Interviewer: The target is ferroxidase from Euplotes crassus: MLANKRLLLKTLSARSAFFFCSIPSDKDLPMSKYHEISDHFLESLCEQFEAIDQSEIDDVILSQGVLRIDLADEKSTYIINKQSPNKQIWLSSPMSGPYRFDLDLESNKWVGKGEDCILDLLSKELSEWTGEEVQFVYENDLL

The starting minibinder is: SYEAAREVNQLLIYALKNGLTAEQLIQLFEDYRAEPGVTPVGKEIADRYADFFREHPEMADVIRQ

Computed backbone of the complex, before any changes:
Amino acid sequence: MLANKRLLLKTLSARSAFFFCSIPSDKDLPMSKYHEISDHFLESLCEQFEAIDQSEIDDVILSQGVLRIDLADEKSTYIINKQSPNKQIWLSSPMSGPYRFDLDLESNKWVGKGEDCILDLLSKELSEWTGEEVQFVYENDLL
Amino acid sequence: SYEAAREVNQLLIYALKNGLTAEQLIQLFEDYRAEPGVTPVGKEIADRYADFFREHPEMADVIRQ
């Protein structure tokens, strides 16, 4: 029912001001290390999505810290990207909405509020989507 | 259960393709949540997107590529 075009046209006449919110990230993780770890993470995740049956995934694009996955229904898109100011990974899920994940330095996993790591969430959702077992793994578990 | 998230996700992707700024995205999600028939889950998800772009307005350009 929601007419995206009507909402879009209303929004293009927007008058709202916005504010930057700069919140310090975890100071135990240097920014250069954050970039190294998050870039490798997205690269590995990109490869894992590319390995999923092409009948389930239309497109996988990683560019400049943004990983976009278009599902084969032509209407659903995952966005997974670096959120550098907070040293986080952001996820926009077409199945459950947006999330933020912090790198847990003890486990080296990207963890959200509910103790769930991003790969457990993605594994559950992609398994549901495909009807088959899909398991995403961290890079150091690939060997 | 997934219908609300999918609807808001589609709105986000459509808006990014049409070049909306962070300010416009925030307004879009605020307008979405005010529409008749939007479920409480849909309102909650829209609020989470709006909060994200309020906190990180530069991400509208980053995500767009």

Designer: The structures and binding effects here, however plausible, are all computed rather than measured.

Interviewer: The first trial swaps in A5M and P57F. The binder's A5, in helix 1, rests against target M95 and S96, while its P57, in helix 4, has no lasting contact. What happens to complex formation?

Designer: It is predicted to be disfavoured, so the start remains the current lead. F57 reaches target Q83 and W90, but M5 keeps only M95. The binder shifts, and its R6 loses a backbone hydrogen bond to target P94. Either larger side chain could be displacing it.

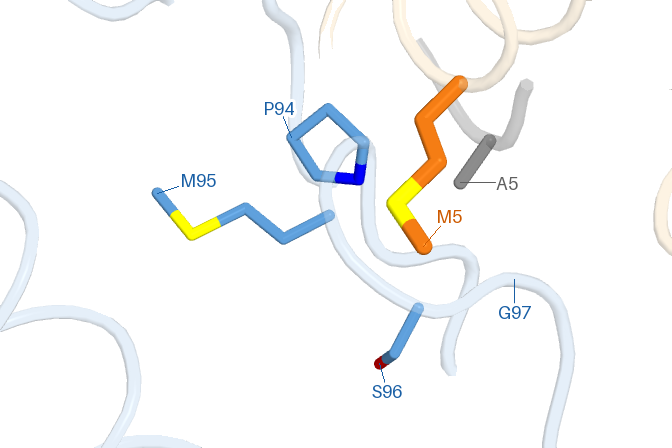
A5M beside target P94, M95, S96 and G97, with the old side chain gray, the new one orange and target residues blue. These views use one predicted model apiece and draw its polar contacts as dashes; the text counts only contacts that most of the models share.

Interviewer: Binder N9 hydrogen-bonds to the target's T77 backbone and touches P94. Binder E55, in helix 3, forms a salt bridge with target R100. Is binding diminished with N9E and E55D?

Designer: Yes, predicted binding is greatly diminished, and no reliable bound arrangement emerges. Glutamate cannot donate a hydrogen bond as an amide can, which may matter, though E55D could contribute.

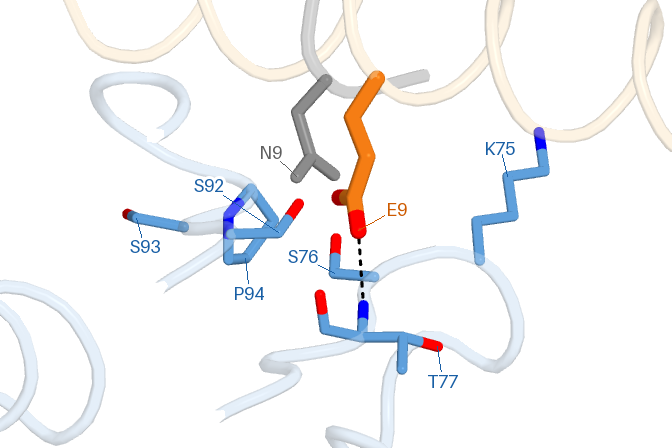
N9E with target T77, S92 and P94.

Interviewer: In helix 3, I45 grazes target S96, G97 and P98, while Y49 lies against target W90, S92 and P98, hydrogen-bonding to S92. Is I45V with Y49L an upgrade?

Designer: No, it's a large predicted downgrade, with no trustworthy placement of the binder. Leucine lacks tyrosine's ring and hydroxyl, a plausible cause, but neither swap is isolated.

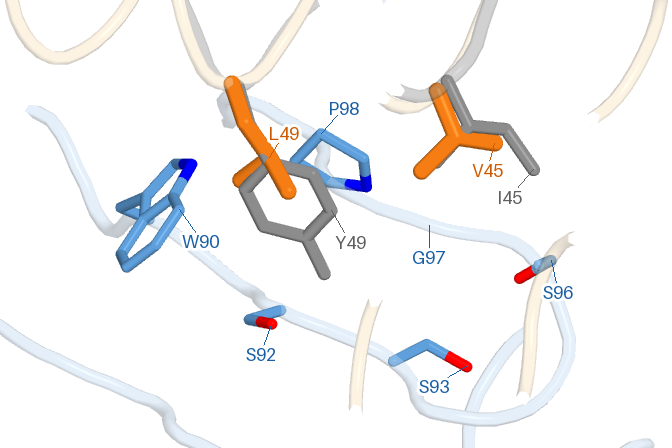
Y49L and I45V laid onto the earlier design's pose, near target W90, S92 and P98.

Interviewer: Binder L28, in helix 2, has no stable target contact, and D51, in helix 3, just brushes target R100. Tell me whether L28W with D51Y affects binding.

Designer: It seems to: modelled binding weakens. Neither ring adds a contact, and the binder moves, bringing its F52 against target Q83. The contacts don't explain the loss.

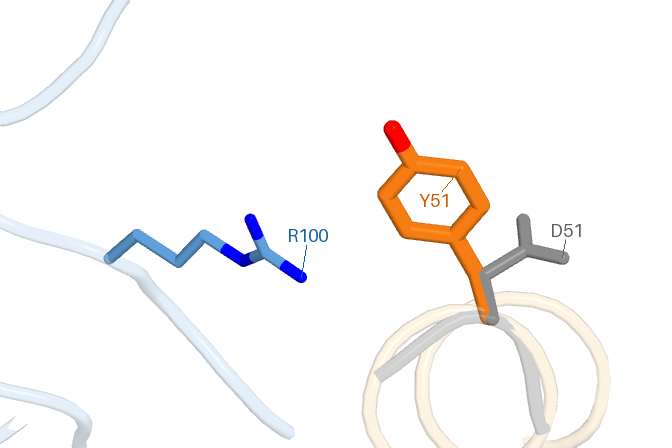
D51Y beside target R100.

Interviewer: Helix 1 meets target T77 and P94 through N9, and target T77 and I79 through I13. Is this a worse binder after N9W and I13Y?

Designer: Yes, it is expected to bind far worse, and its position becomes uncertain. Two bulky rings a helical turn apart may crowd the target's strand.

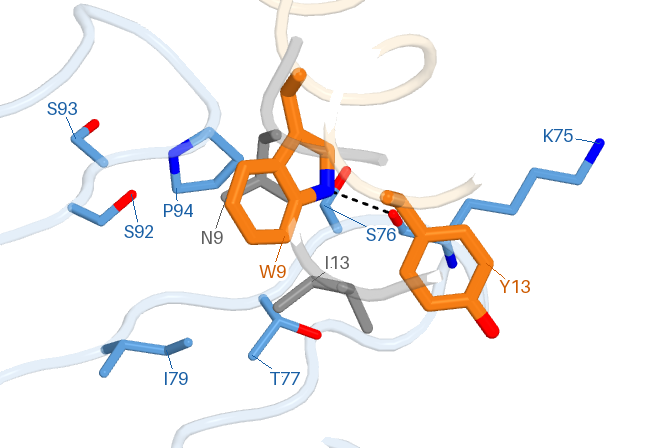
N9W and I13Y with target T77, I79, S92 and P94.

Interviewer: N9Q lengthens the amide that meets target T77 and P94. M59Q replaces a helix 4 methionine resting on target Q83. What do you predict for complex formation?

Designer: It is predicted to be favoured, and both swaps enter the current lead. Q9 keeps the old contacts and adds hydrogen bonds to the backbone and side chain of target S92, probably through its longer reach. Q59 stays on Q83 and hydrogen-bonds to target N81. Either swap could supply the gain.

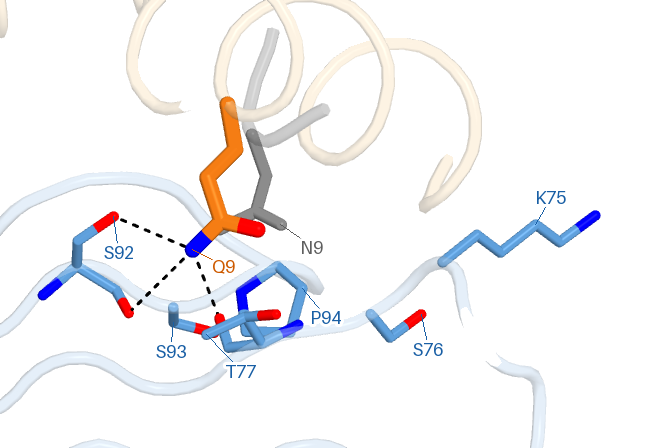
N9Q among target T77, S92 and P94.

Interviewer: Binder Y49 covers target W90, S92 and P98, while E58, in helix 4, skims target P85. Do Y49D and E58H diminish binding?

Designer: Yes, sharply, in the prediction. D49 retains only P98, and H58 has no consistent partner. A short, charged side chain probably suits this largely nonpolar patch poorly, and the S92 hydrogen bond goes too.

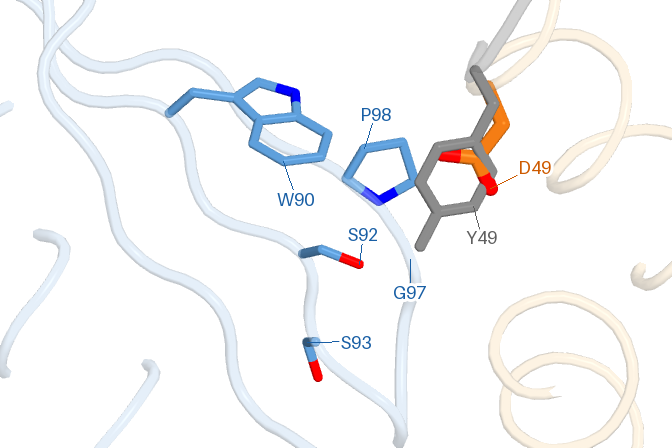
Y49D with target W90, S92 and P98.

Interviewer: In helix 1, L12 lightly touches target I79, W90 and S92. In helix 3, R48 leans on target P98 and hydrogen-bonds to the S96 and P98 backbone. Is L12F with R48Y an upgrade?

Designer: No, it's a steep computed downgrade. F12 meets I79, while Y48 hydrogen-bonds to target I79 and N81 and lies along W90, L91, S92 and P98. But the binder shifts, and its A5 and R6 lose their hold on target P94 through S96. The new contacts apparently don't repay that displacement.

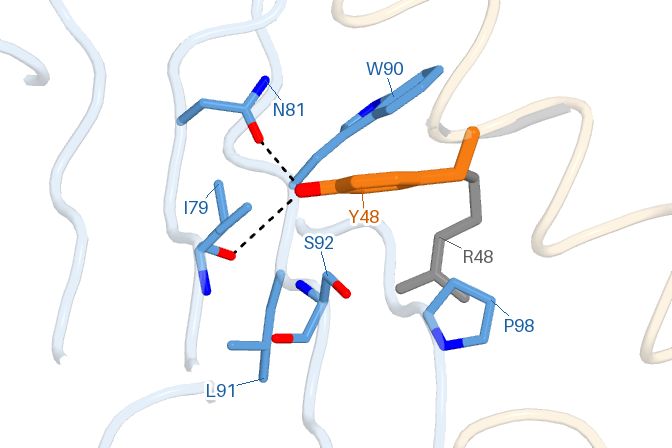
R48Y near target I79, N81, W90 and P98, with the old binder laid onto the new pose.

Interviewer: Y2, in helix 1, touches target M95 and hydrogen-bonds to E128. Binder Q9 bridges target T77 and S92. Do Y2T and Q9L affect binding?

Designer: They seem to: predicted binding weakens greatly. T2 keeps M95 but loses E128. L9 sits against target S92 and P94 without hydrogen bonds, and binder Y49 loses its W90 contact and S92 bond. Losing polar links at both swapped positions is a likely cause.

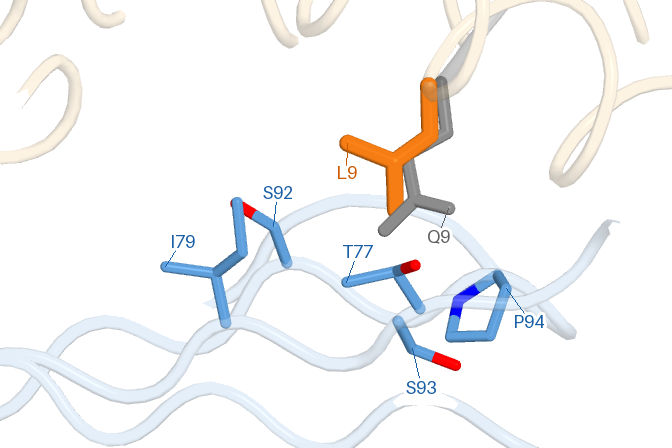
Q9L beside target T77, S92 and P94.

Interviewer: E35, in a binder loop, has no steady partner on the target. F52, in helix 3, contacts target Q83 and W90. Is the binder worse after E35Q and F52Y?

Designer: No, it is predicted to bind better, so both join the current lead. Y52 keeps those contacts and adds target R100. Binder F53 now meets W90, and binder R6 forms a salt bridge with target D73. A hydroxyl-tipped ring may suit this mixed aromatic and polar surface, though removing E35's charge could also help.

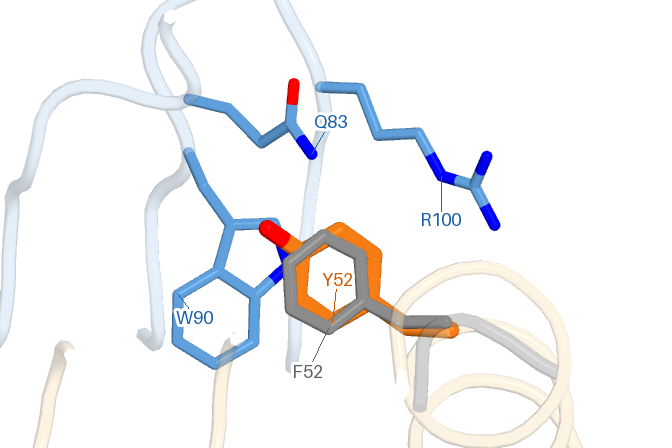
F52Y with target Q83, W90 and R100.

Interviewer: Binder I13 now only grazes target R68 and I79, and A60, in helix 4, makes no lasting contact. How do I13L and A60L change complex formation?

Designer: It is predicted to be favoured, and both swaps are carried forward. L13 settles against target T77, perhaps because leucine branches farther from the backbone. L60 still has no regular target contact, but an indirect contribution is possible.

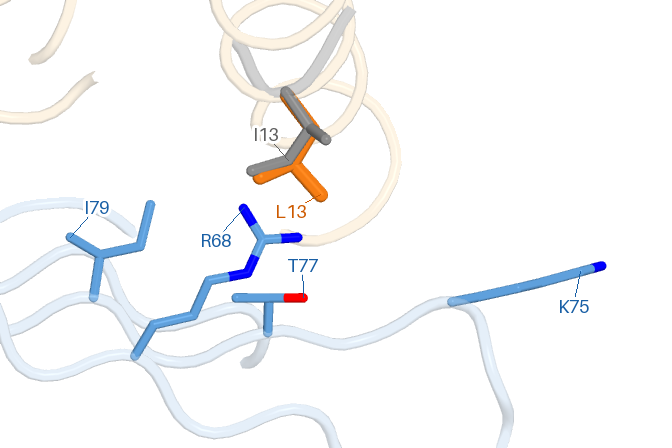
I13L near target R68, K75, T77 and I79.

Interviewer: Binder A5 rests on target M95 and S96, and binder R48 bonds to the target backbone at S96 and P98. Is binding diminished with A5N and R48V?

Designer: Yes, modelled binding is diminished. N5 adds hydrogen bonds to the backbone of target M95 and G97, but V48 merely touches P98. Arginine's lost bonds may outweigh asparagine's new ones.

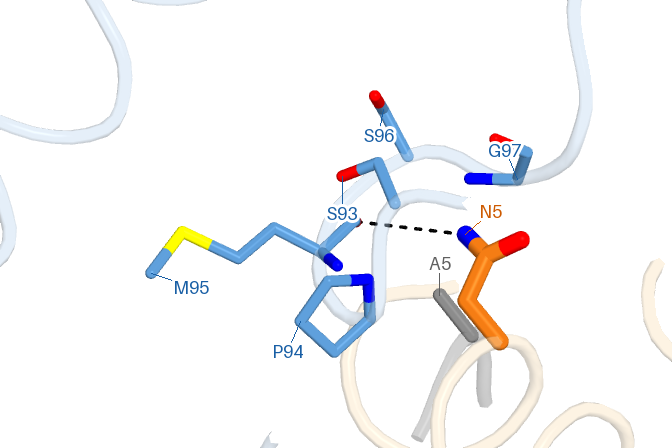
A5N beside target M95, S96 and G97.

Interviewer: A5M again replaces the alanine against target M95 and S96, now with E55Y replacing the partner of target R100. Is that an upgrade?

Designer: No, it's a predicted downgrade. M5 keeps both contacts, but Y55 gives up the salt bridge. Binder R6 loses its bond to target P94, as in the earlier A5M trial, which suggests methionine is too bulky here, although it never appears alone.

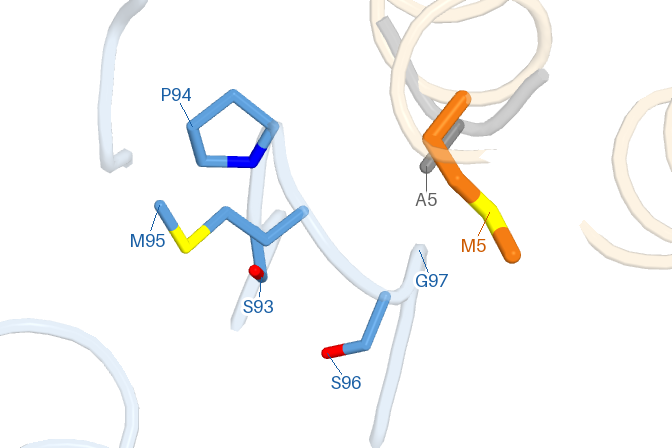
A5M with target P94, M95 and S96.

Interviewer: Binder Q9 bonds to target T77 and S92, while L16, farther along helix 1, brushes target I79. Tell me whether Q9Y with L16T affects binding.

Designer: It seems to: computed binding falls steeply. Y9 keeps the T77 bond and touches target S76 and P94, but loses S92. T16 has no stable contact, and binder L13 leaves T77. The ring may fit poorly where a slender amide fits well, though L16T could share the blame.

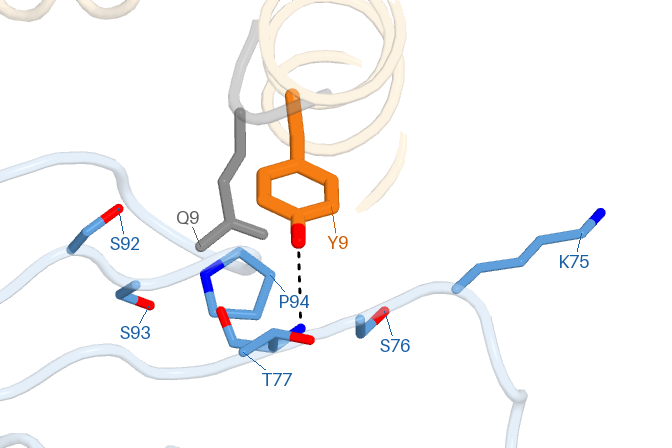
Q9Y among target S76, T77, S92 and P94.

Interviewer: Binder R6 shares a backbone-to-backbone hydrogen bond with target P94, and binder Q59 rests on target Q83. Is the binder worse after R6L and Q59N?

Designer: No, it is expected to bind about the same, and the current lead stays. L6 keeps that bond, which needs no particular side chain, and touches target K75. N59 keeps Q83 and bonds to target N81, but binder Y52 and H56 lose Q83 contacts. Gains and losses may cancel.

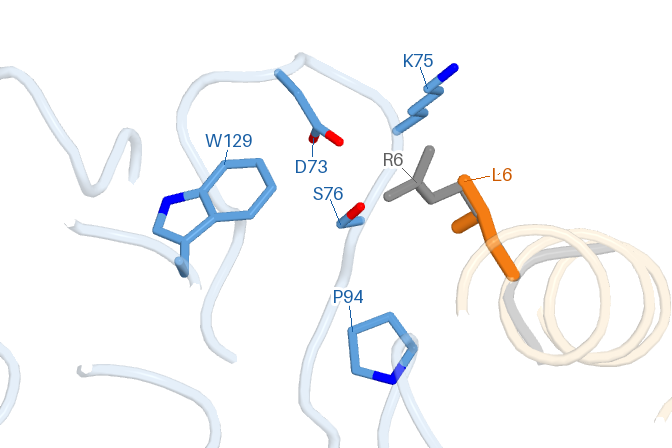
R6L near target D73, K75 and P94.

Interviewer: Binder Y49 spans target W90, S92, G97 and P98, and binder E55 pairs with target R100. What do Y49M and E55D do to complex formation?

Designer: It is predicted to be disfavoured. D55 preserves the salt bridge, while M49 keeps W90 and P98 but loses G97 and the S92 hydrogen bond. That points toward the missing tyrosine without proving it.

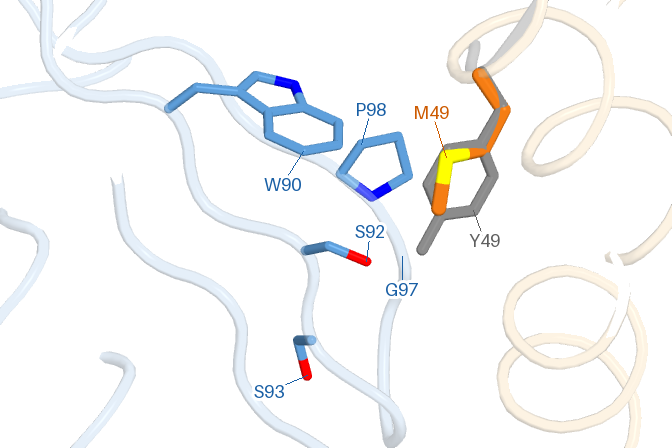
Y49M with target W90, S92, G97 and P98.

Interviewer: Which design comes out best overall?

Designer: The one carrying N9Q, I13L, E35Q, F52Y, M59Q and A60L. It has a confidently modelled interface and is predicted to bind far better than the start: SYEAAREVQQLLLYALKNGLTAEQLIQLFEDYRAQPGVTPVGKEIADRYADYFREHPEQLDVIRQ

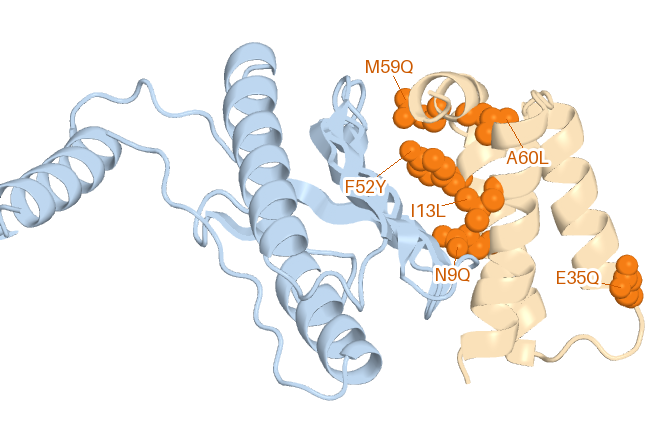
The final complex, with the target pale blue, the binder pale orange and side chains that differ from the start as orange spheres.

Interviewer: What does this target want from a binder?

Designer: Because the swaps come in pairs, individual preferences are inferences. On helix 1, the predictions favour Y2 reaching target E128, a small residue at 5 beside target M95, glutamine at 9 linking target T77 and S92, and leucine at 13 against T77. The binder's backbone at 6 should stay bonded to target P94.

On helix 3, they favour arginine at 48 for hydrogen bonds to the target's backbone, tyrosines at 49 and 52 around target W90, and an acid at 55 facing target R100. Helix 4 adds an amide at 59 beside target Q83, and nonpolar I63 against target I79 and W90.

They argue against acidic, purely nonpolar or aromatic side chains at binder position 9, against replacing its Y49, and against bulk that wins new contacts by pushing the binder off its existing ones.